# Reading the interface between a minibinder and a Paenibacillus 3D domain

The starting design is a 65-residue minibinder, built from strands and a helix, with no reliably predicted position on its target, a 3D domain-containing protein from Paenibacillus. All structures and binding outcomes here are computed predictions, not measurements.

Target sequence: MSIGLNAVNGIPPNEPTQPAEKSSQVTGKSAKEDVWTTYEATAYIALCSEGCSGWTYTELDVRNTITHEGRRVVAVDKRVIPLHTPLTIRLADGTEIAAIAEDTGSLIKGRKLDVLVASEKEARQFGRQKVRVKIDN

Starting binder sequence: QKEIADIRVRRISPDTWEVQVRTERGTRLFYFPATLSKSEAIRRAMEEMRKENPNIHFRIRFWEN

Modelled complex:
């Protein structure tokens, strides 16, 4: 009595279509195919000479850094991307930034995000651009 | 209560700075003479906001329209 899921193996592993594991098409994401969603991205600074505090919504101190645990801090809509979520941002020029959602902003709602940078010059160079976002797990 | 405020400043006429402060509660607009520097206009707007909520955190946005 062999169960041939076809060959799930017989054709091992080579992804034939027969294995109904097309679960890859069933409900969701598979670990091999990332889901990228389009966002509008801008940039901001958290420390300024006028009296910005240098702290994020999650109370990270970003007075001397723009990263947390090796990932760029970003502001998100916490109803869309939960706080503390790691994510990857692919910029319009193809550059990828490893990021983490540790901040919010009153203008950052829906599929918008704001990338923490260290200076006004960097923020202006970043501009306003469409980016692709993947949630990392 | 912690409150996050996004600040945007722009010159809206030869004589006037506009400082926009946006929070979850809404938007406040401040107008200052352009004889002030941009930084001083920002500082004055922050000072007014702190009178209403001393636990407010500011950040500056450089992009609109």
């Amino acid at each position: 009595m062999s169960i041939g899921l076809n060959a799930v193996n017989g054709i091992p592993p080579n992804e034939p279509t027969q294995p109904a594991e097309k679960s890859s098409q069933v409900t969701g994401k598979s670990a091999k195919e990332d889901v990228w969603t389009t966002y509008e991205a801008t940039a901001y600074i958290a420390l300024c000479s006028e009296g910005c505090s240098g702290w994020t919504y999650t109370e990270l101190d970003v007075r001397n850094t723009i990263t947390h645990e090796g990932r760029r801090v970003v502001a998100v809509d916490k109803r869309v991307i939960p706080l503390h979520t790691p994510l990857t941002i692919r910029l319009a020029d193809g550059t990828e930034i490893a990021a983490i959602a540790e901040d919010t902003g009153s203008l950052i709602k829906g599929r918008k995000l704001d990338v923490l940078v260290a200076s006004e010059k960097e923020a202006r160079q970043f501009g306003r651009q469409k980016v692709r976002v993947k949630i990392d797990n | 209560q912690k409150e996050i405020a996004d600040i945007r400043v722009r010159r809206i006429s030869p004589d006037t700075w506009e400082v926009q402060v946006r929070t979850e509660r809404g938007t406040r607009l401040f107008y200052f003479p352009a004889t002030l520097s941009k930084s001083e206009a920002i500082r004055r707007a922050m000072e007014e906001m702190r009178k209403e909520n001393p636990n407010i955190h500011f950040r500056i946005r450089f992009w609109e329209n």

Mutations always refer to the binder. Each variant is made from and compared with the working design, the best one so far.

## The binder's strands and helix

The first variant combines T23F in a loop with R59M and R61K in the fourth strand, and it underperforms in silico. Neither it nor the start docks convincingly, so no contacts can explain the difference.

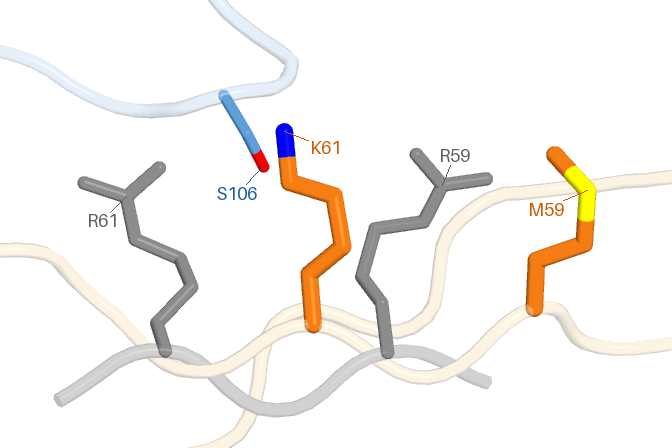
R59M and R61K near target Ser106, with the old binder overlaid on the new pose, old side chains in gray, new ones in orange and target residues in blue. Here and below, any dashes link polar atoms that lie close in one sampled model; some don't hold up in repeat predictions, and the text doesn't count them.

Pairing M46H in the helix with R59H is predicted to weaken binding. The binder's placement remains uncertain, as does the cause.

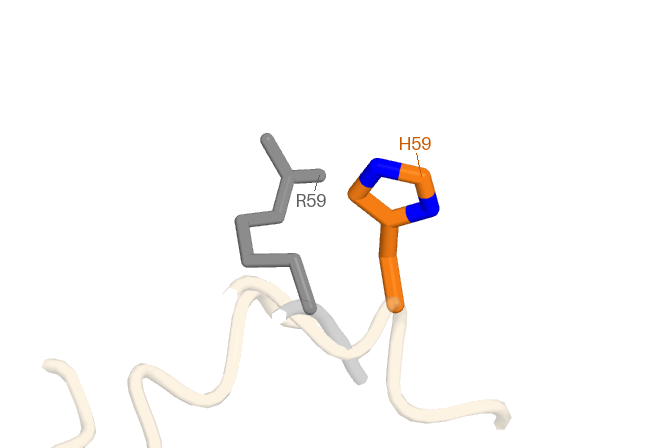
R59H, with the old binder overlaid on the new pose and no target residue near enough to draw.

S39Q, which lengthens a polar helix side chain, also underperforms in silico. Again there is no dependable complex to interpret, and the start remains the working design.

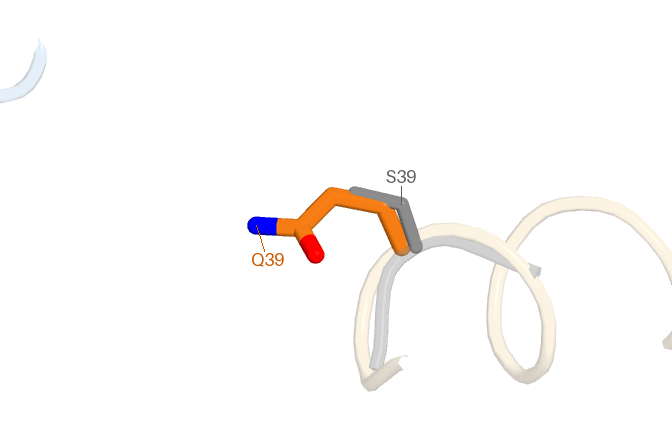
S39Q, with the old binder overlaid on the new pose and no target residue within drawing range.

## The target's Ser106 loop

With R22E in the second strand, the modelled interface improves greatly, and this becomes the working design. The binder now has a defined position, in which its Glu22 rests against target Leu107 and hydrogen-bonds through its backbone to target Ser106. That target loop also carries Lys109, so removing a positive charge may ease the approach.

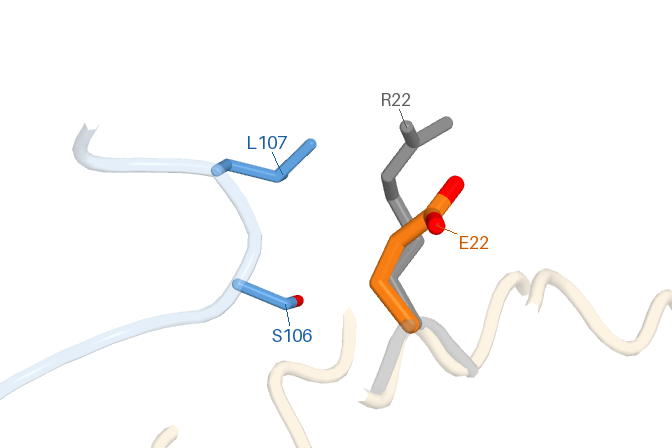
R22E beside target Ser106 and Leu107.

D6Q together with E22D is predicted to strengthen binding, and both are carried forward. In the binder's first strand, Asp6 already touches target Gly105 and hydrogen-bonds to the backbone of Ser106 and Leu107. The longer, neutral Gln6 keeps these contacts, adding packing against Leu107 and another bond to Ser106. Binder Asp22 does what glutamate did. Elsewhere, binder Glu24 gains a salt bridge to target Lys109, and binder Lys38 no longer sits near the like-charged target Arg124. The contacts point toward Gln6, but neither mutation is isolated.

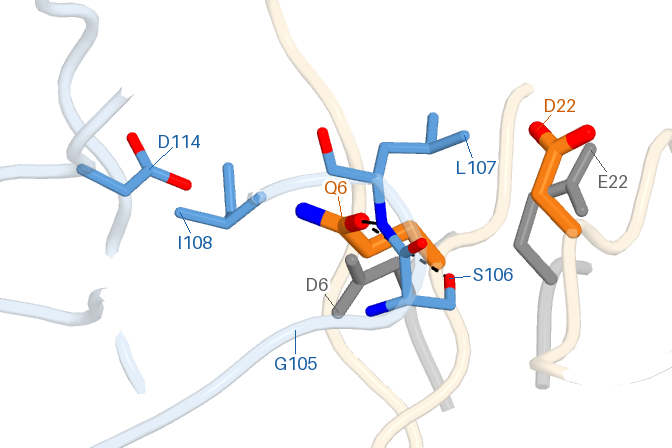
D6Q and E22D with target Gly105, Ser106, Leu107, Ile108 and Asp114.

Combining K2P, R8W and W63S makes the modelled interface deteriorate sharply, leaving no settled pose. Beforehand, binder Lys2 forms a salt bridge with target Glu59, binder Arg8 has no consistent partner, and binder Trp63 lies against target Thr42 and Ile108. Losing that large ring could matter, but any of the three changes may contribute.

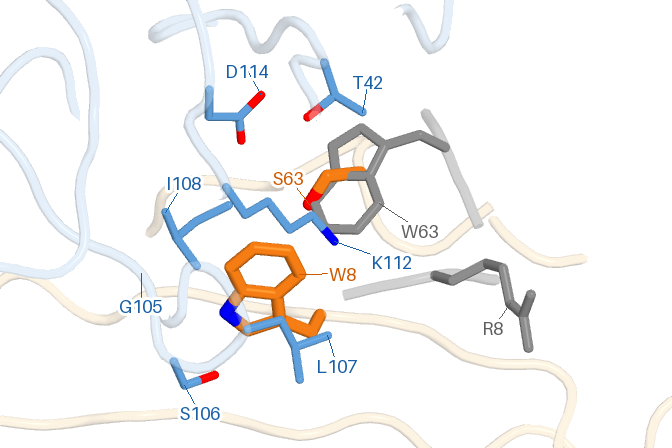
W63S and R8W with target residues including Thr42, Leu107 and Ile108.

## The fourth strand and its surroundings

R59H alone is predicted to weaken binding. Binder Arg59 lies against target Tyr44 and Ala46, hydrogen-bonds to the Trp55 backbone and forms a salt bridge with Asp103. Histidine keeps the packing but loses the Trp55 bond and offers Asp103 only a hydrogen bond. The shorter, mostly neutral side chain may be a poor trade in this setting, even though binder Ile60 gains a backbone bond to target Ile45.

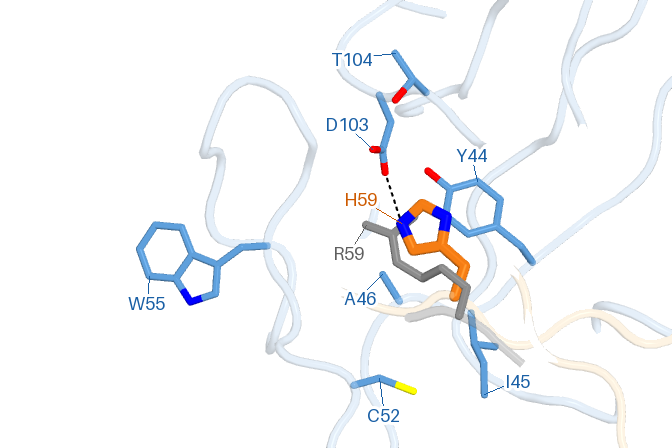
R59H among target Tyr44, Ala46, Trp55 and Asp103.

I60V underperforms in silico. Binder Ile60 reaches both Cys48 and Cys52 of the target, whereas valine, one carbon smaller, reaches only Cys48. This nonpolar patch probably favors the fuller side chain.

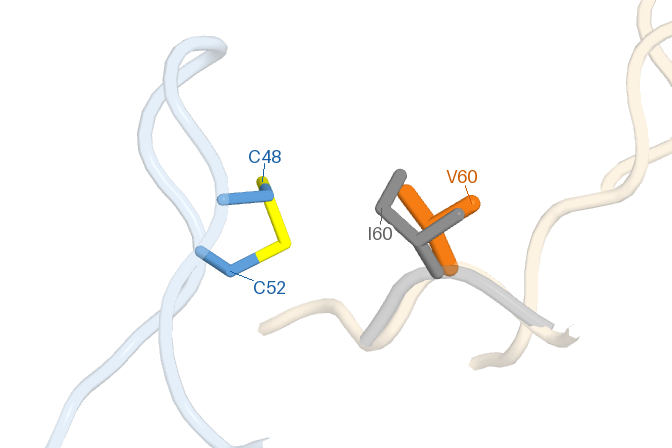
I60V beside target Cys48 and Cys52.

D22E with I42L is predicted to weaken binding substantially. Binder position 22 keeps its contacts, but in the helix Leu42 loses the contact that isoleucine makes with target Glu50. Binder Arg50 also loses its bond to the backbone of target Gly51. Leucine's different branching may shift the helix, although this pair cannot separate the two effects.

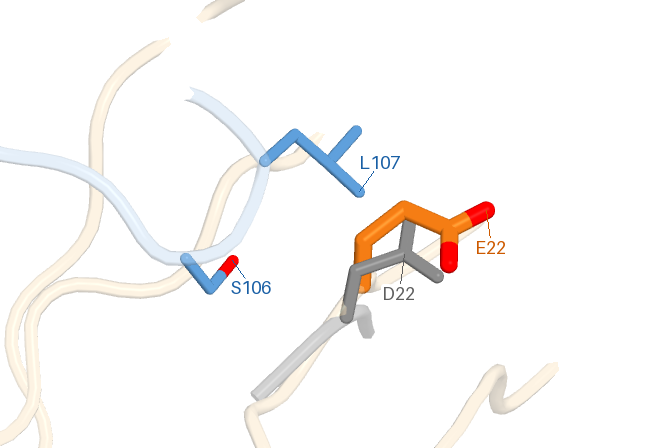
D22E beside target Ser106 and Leu107.

When K2P, D22E and R59H come together, the modelled interface improves, and all three enter the working design. Binder Pro2 gives up lysine's bond to the target Thr56 backbone and its salt bridge, and sits against target Tyr57 and Glu59. Binder Gln1 joins it on Tyr57. Binder Glu22 stays on target Leu107 while the backbone bond to Ser106 passes to binder Thr23. Binder His59 again trades the salt bridge with target Asp103 for a hydrogen bond.

Each of these mutations has appeared in a losing variant, R59H by itself. A substitution's value seems to depend on what accompanies it, and none can take sole credit here.

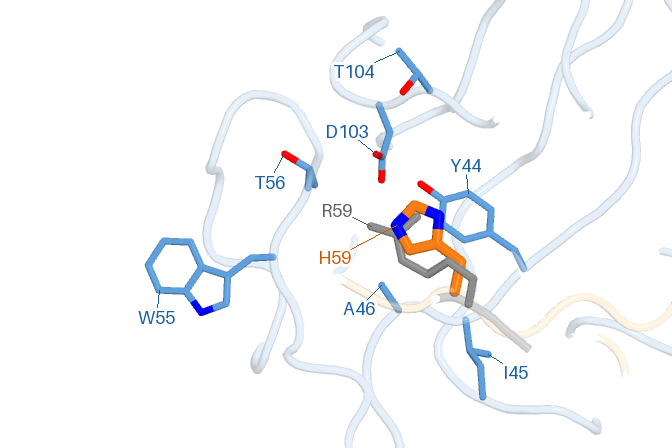
R59H with target Tyr44, Ala46, Trp55, Thr56 and Asp103.

## The ends of the binder

P2N with S39N underperforms in silico. Binder Asn39 preserves serine's hydrogen bond and packing with target Glu50, but Asn2 only grazes target Tyr57 and Glu59. Proline's rigid, nonpolar ring plausibly suits the tyrosine better than a flexible amide does.

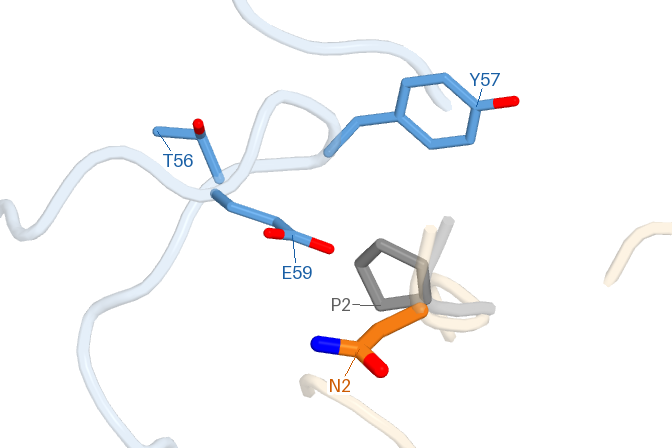
P2N near target Thr56, Tyr57 and Glu59.

W63E leaves predicted binding essentially unchanged and is not kept. Binder Trp63 rests on target Thr42 and Gly127, while glutamate merely brushes Thr42 and Arg128. Tolerance of so drastic a swap suggests that the ring adds little in this design.

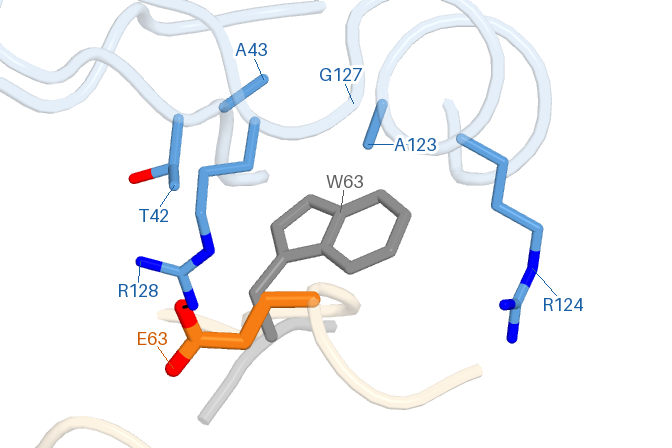
W63E near target Thr42, Gly127 and Arg128.

## Around target Tyr44 and the flanking loops

With H59V, the modelled interface deteriorates severely. Binder His59 lies against target Tyr44 and Ala46 while bonding to Asp103, and with valine the binder can no longer be placed reliably. The site seems to need reach and a hydrogen-bonding side chain, which histidine and arginine supply and valine lacks.

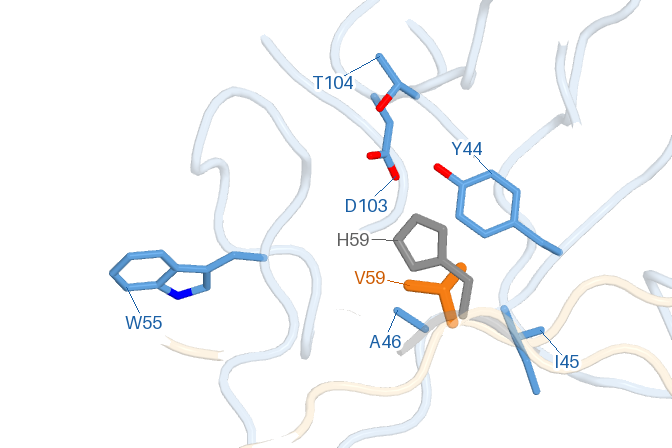
H59V among target Tyr44, Ala46, Trp55 and Asp103.

The combination of Q6D, H59R and F62L is predicted to weaken binding. Binder Asp6 retains only a bond to the target Ser106 backbone. Binder Arg59 pairs with target Asp114, leaving Asp103 and Ala46. Binder Leu62 still meets the target helix at Glu120, Ala123 and Arg124, but lacks phenylalanine's contact with Ile45. These scattered losses apparently outweigh the new salt bridge and the contacts gained by binder Asn65.

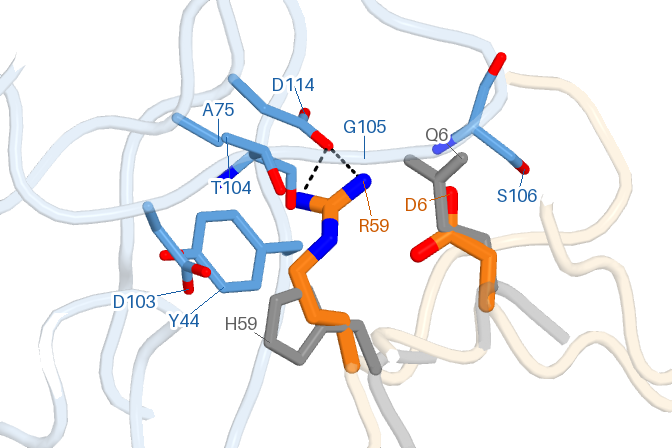
H59R and Q6D with target Tyr44, Asp103, Thr104, Ser106 and Asp114.

Q1V plus E22Q underperforms in silico by a wide margin. Both positions keep their target partners, Tyr57 and Leu107 respectively, so direct contacts do not explain the drop. Binder Thr23 loses its bond to target Ser106, and the binder's tail loses some packing. A negative charge at position 22 may matter, consistent with R22E, but Q1V could also be responsible.

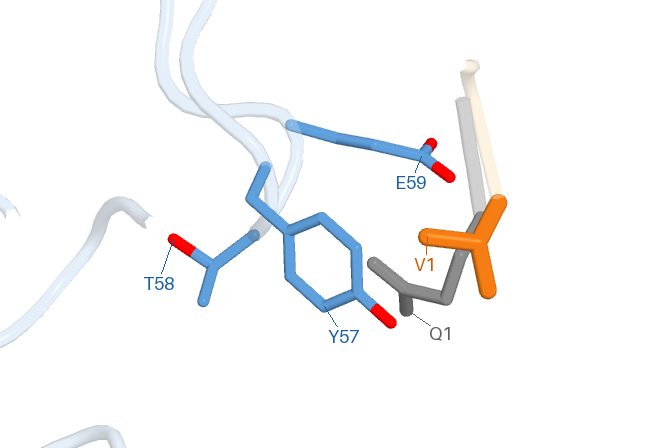
Q1V beside target Tyr57, Thr58 and Glu59.

I42P is predicted to weaken binding greatly. Binder Ile42 leans on target Glu50, whereas the proline variant has no trustworthy pose. Proline lacks the backbone hydrogen that a helix uses for bonding, so it probably distorts this part of the binder.

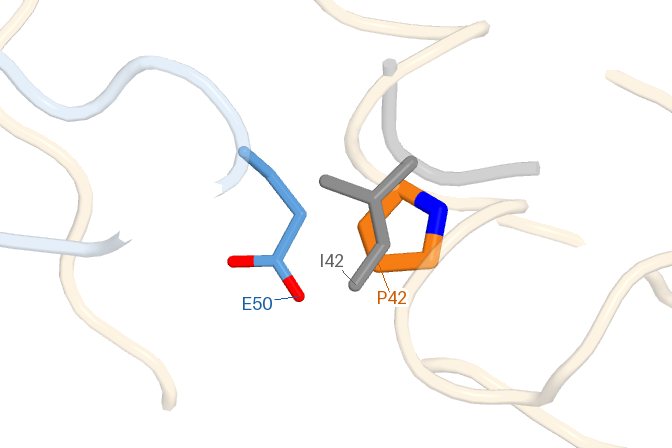
I42P near target Glu50, with the variant overlaid on the earlier design's pose.

With R61H, the modelled interface deteriorates. Binder Arg61 hydrogen-bonds to target Thr42 and forms a salt bridge with Asp114, despite lying near the target's positive Arg128. Histidine avoids that repulsion and touches target Tyr44, but loses Thr42 and keeps only a hydrogen bond to Asp114. The charge pair appears to be worth its cost.

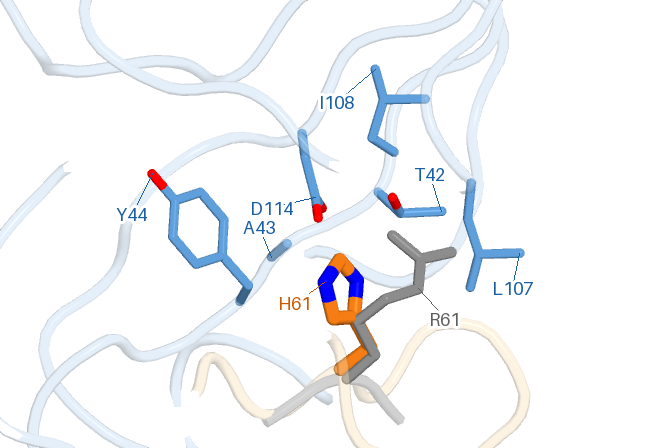
R61H among target Thr42, Tyr44 and Asp114.

## What the target asks of a binder

The best design overall is the one produced by the K2P, D22E and R59H variant. It differs from the start by K2P, D6Q, R22E and R59H, far outperforms it in silico, and has a confidently predicted interface.

Final binder sequence: QPEIAQIRVRRISPDTWEVQVETERGTRLFYFPATLSKSEAIRRAMEEMRKENPNIHFHIRFWEN

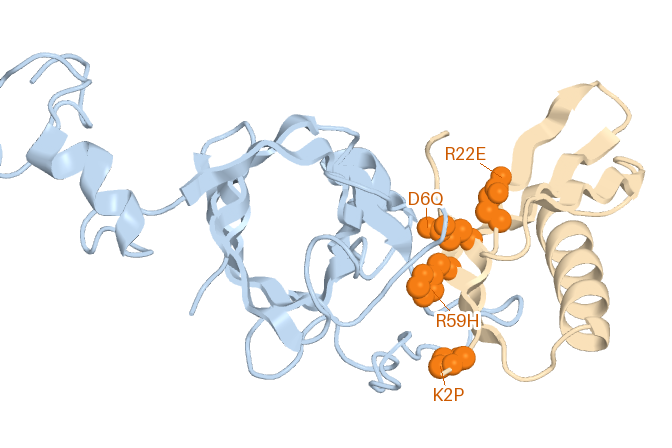
The final complex, with the target in pale blue, the binder in pale orange and side chains that differ from the start as orange spheres.

The predictions favor a binder whose fourth strand bonds backbone to backbone with target Ile45. Along it, binder position 59 needs a hydrogen-bond donor that reaches target Asp103: histidine in the final design, though arginine does better in an earlier setting. Position 60 favors isoleucine, covering both target cysteines, and position 61 favors arginine, paired with target Asp114. Binder Phe62 extends the packing to the target helix, while position 63 appears more tolerant.

At the target's Ser106 loop, the predictions favor glutamine at binder position 6 and an acidic residue at 22. Binder Pro2 against target Tyr57 and binder Ile42 against target Glu50 complete the interface, although the evidence for positions 2 and 6 comes only from combined mutations. The clearest things to avoid, by these predictions, are arginine at 22, proline in the helix at 42, valine at 59 and the shorter side chains tried at 60 and 61.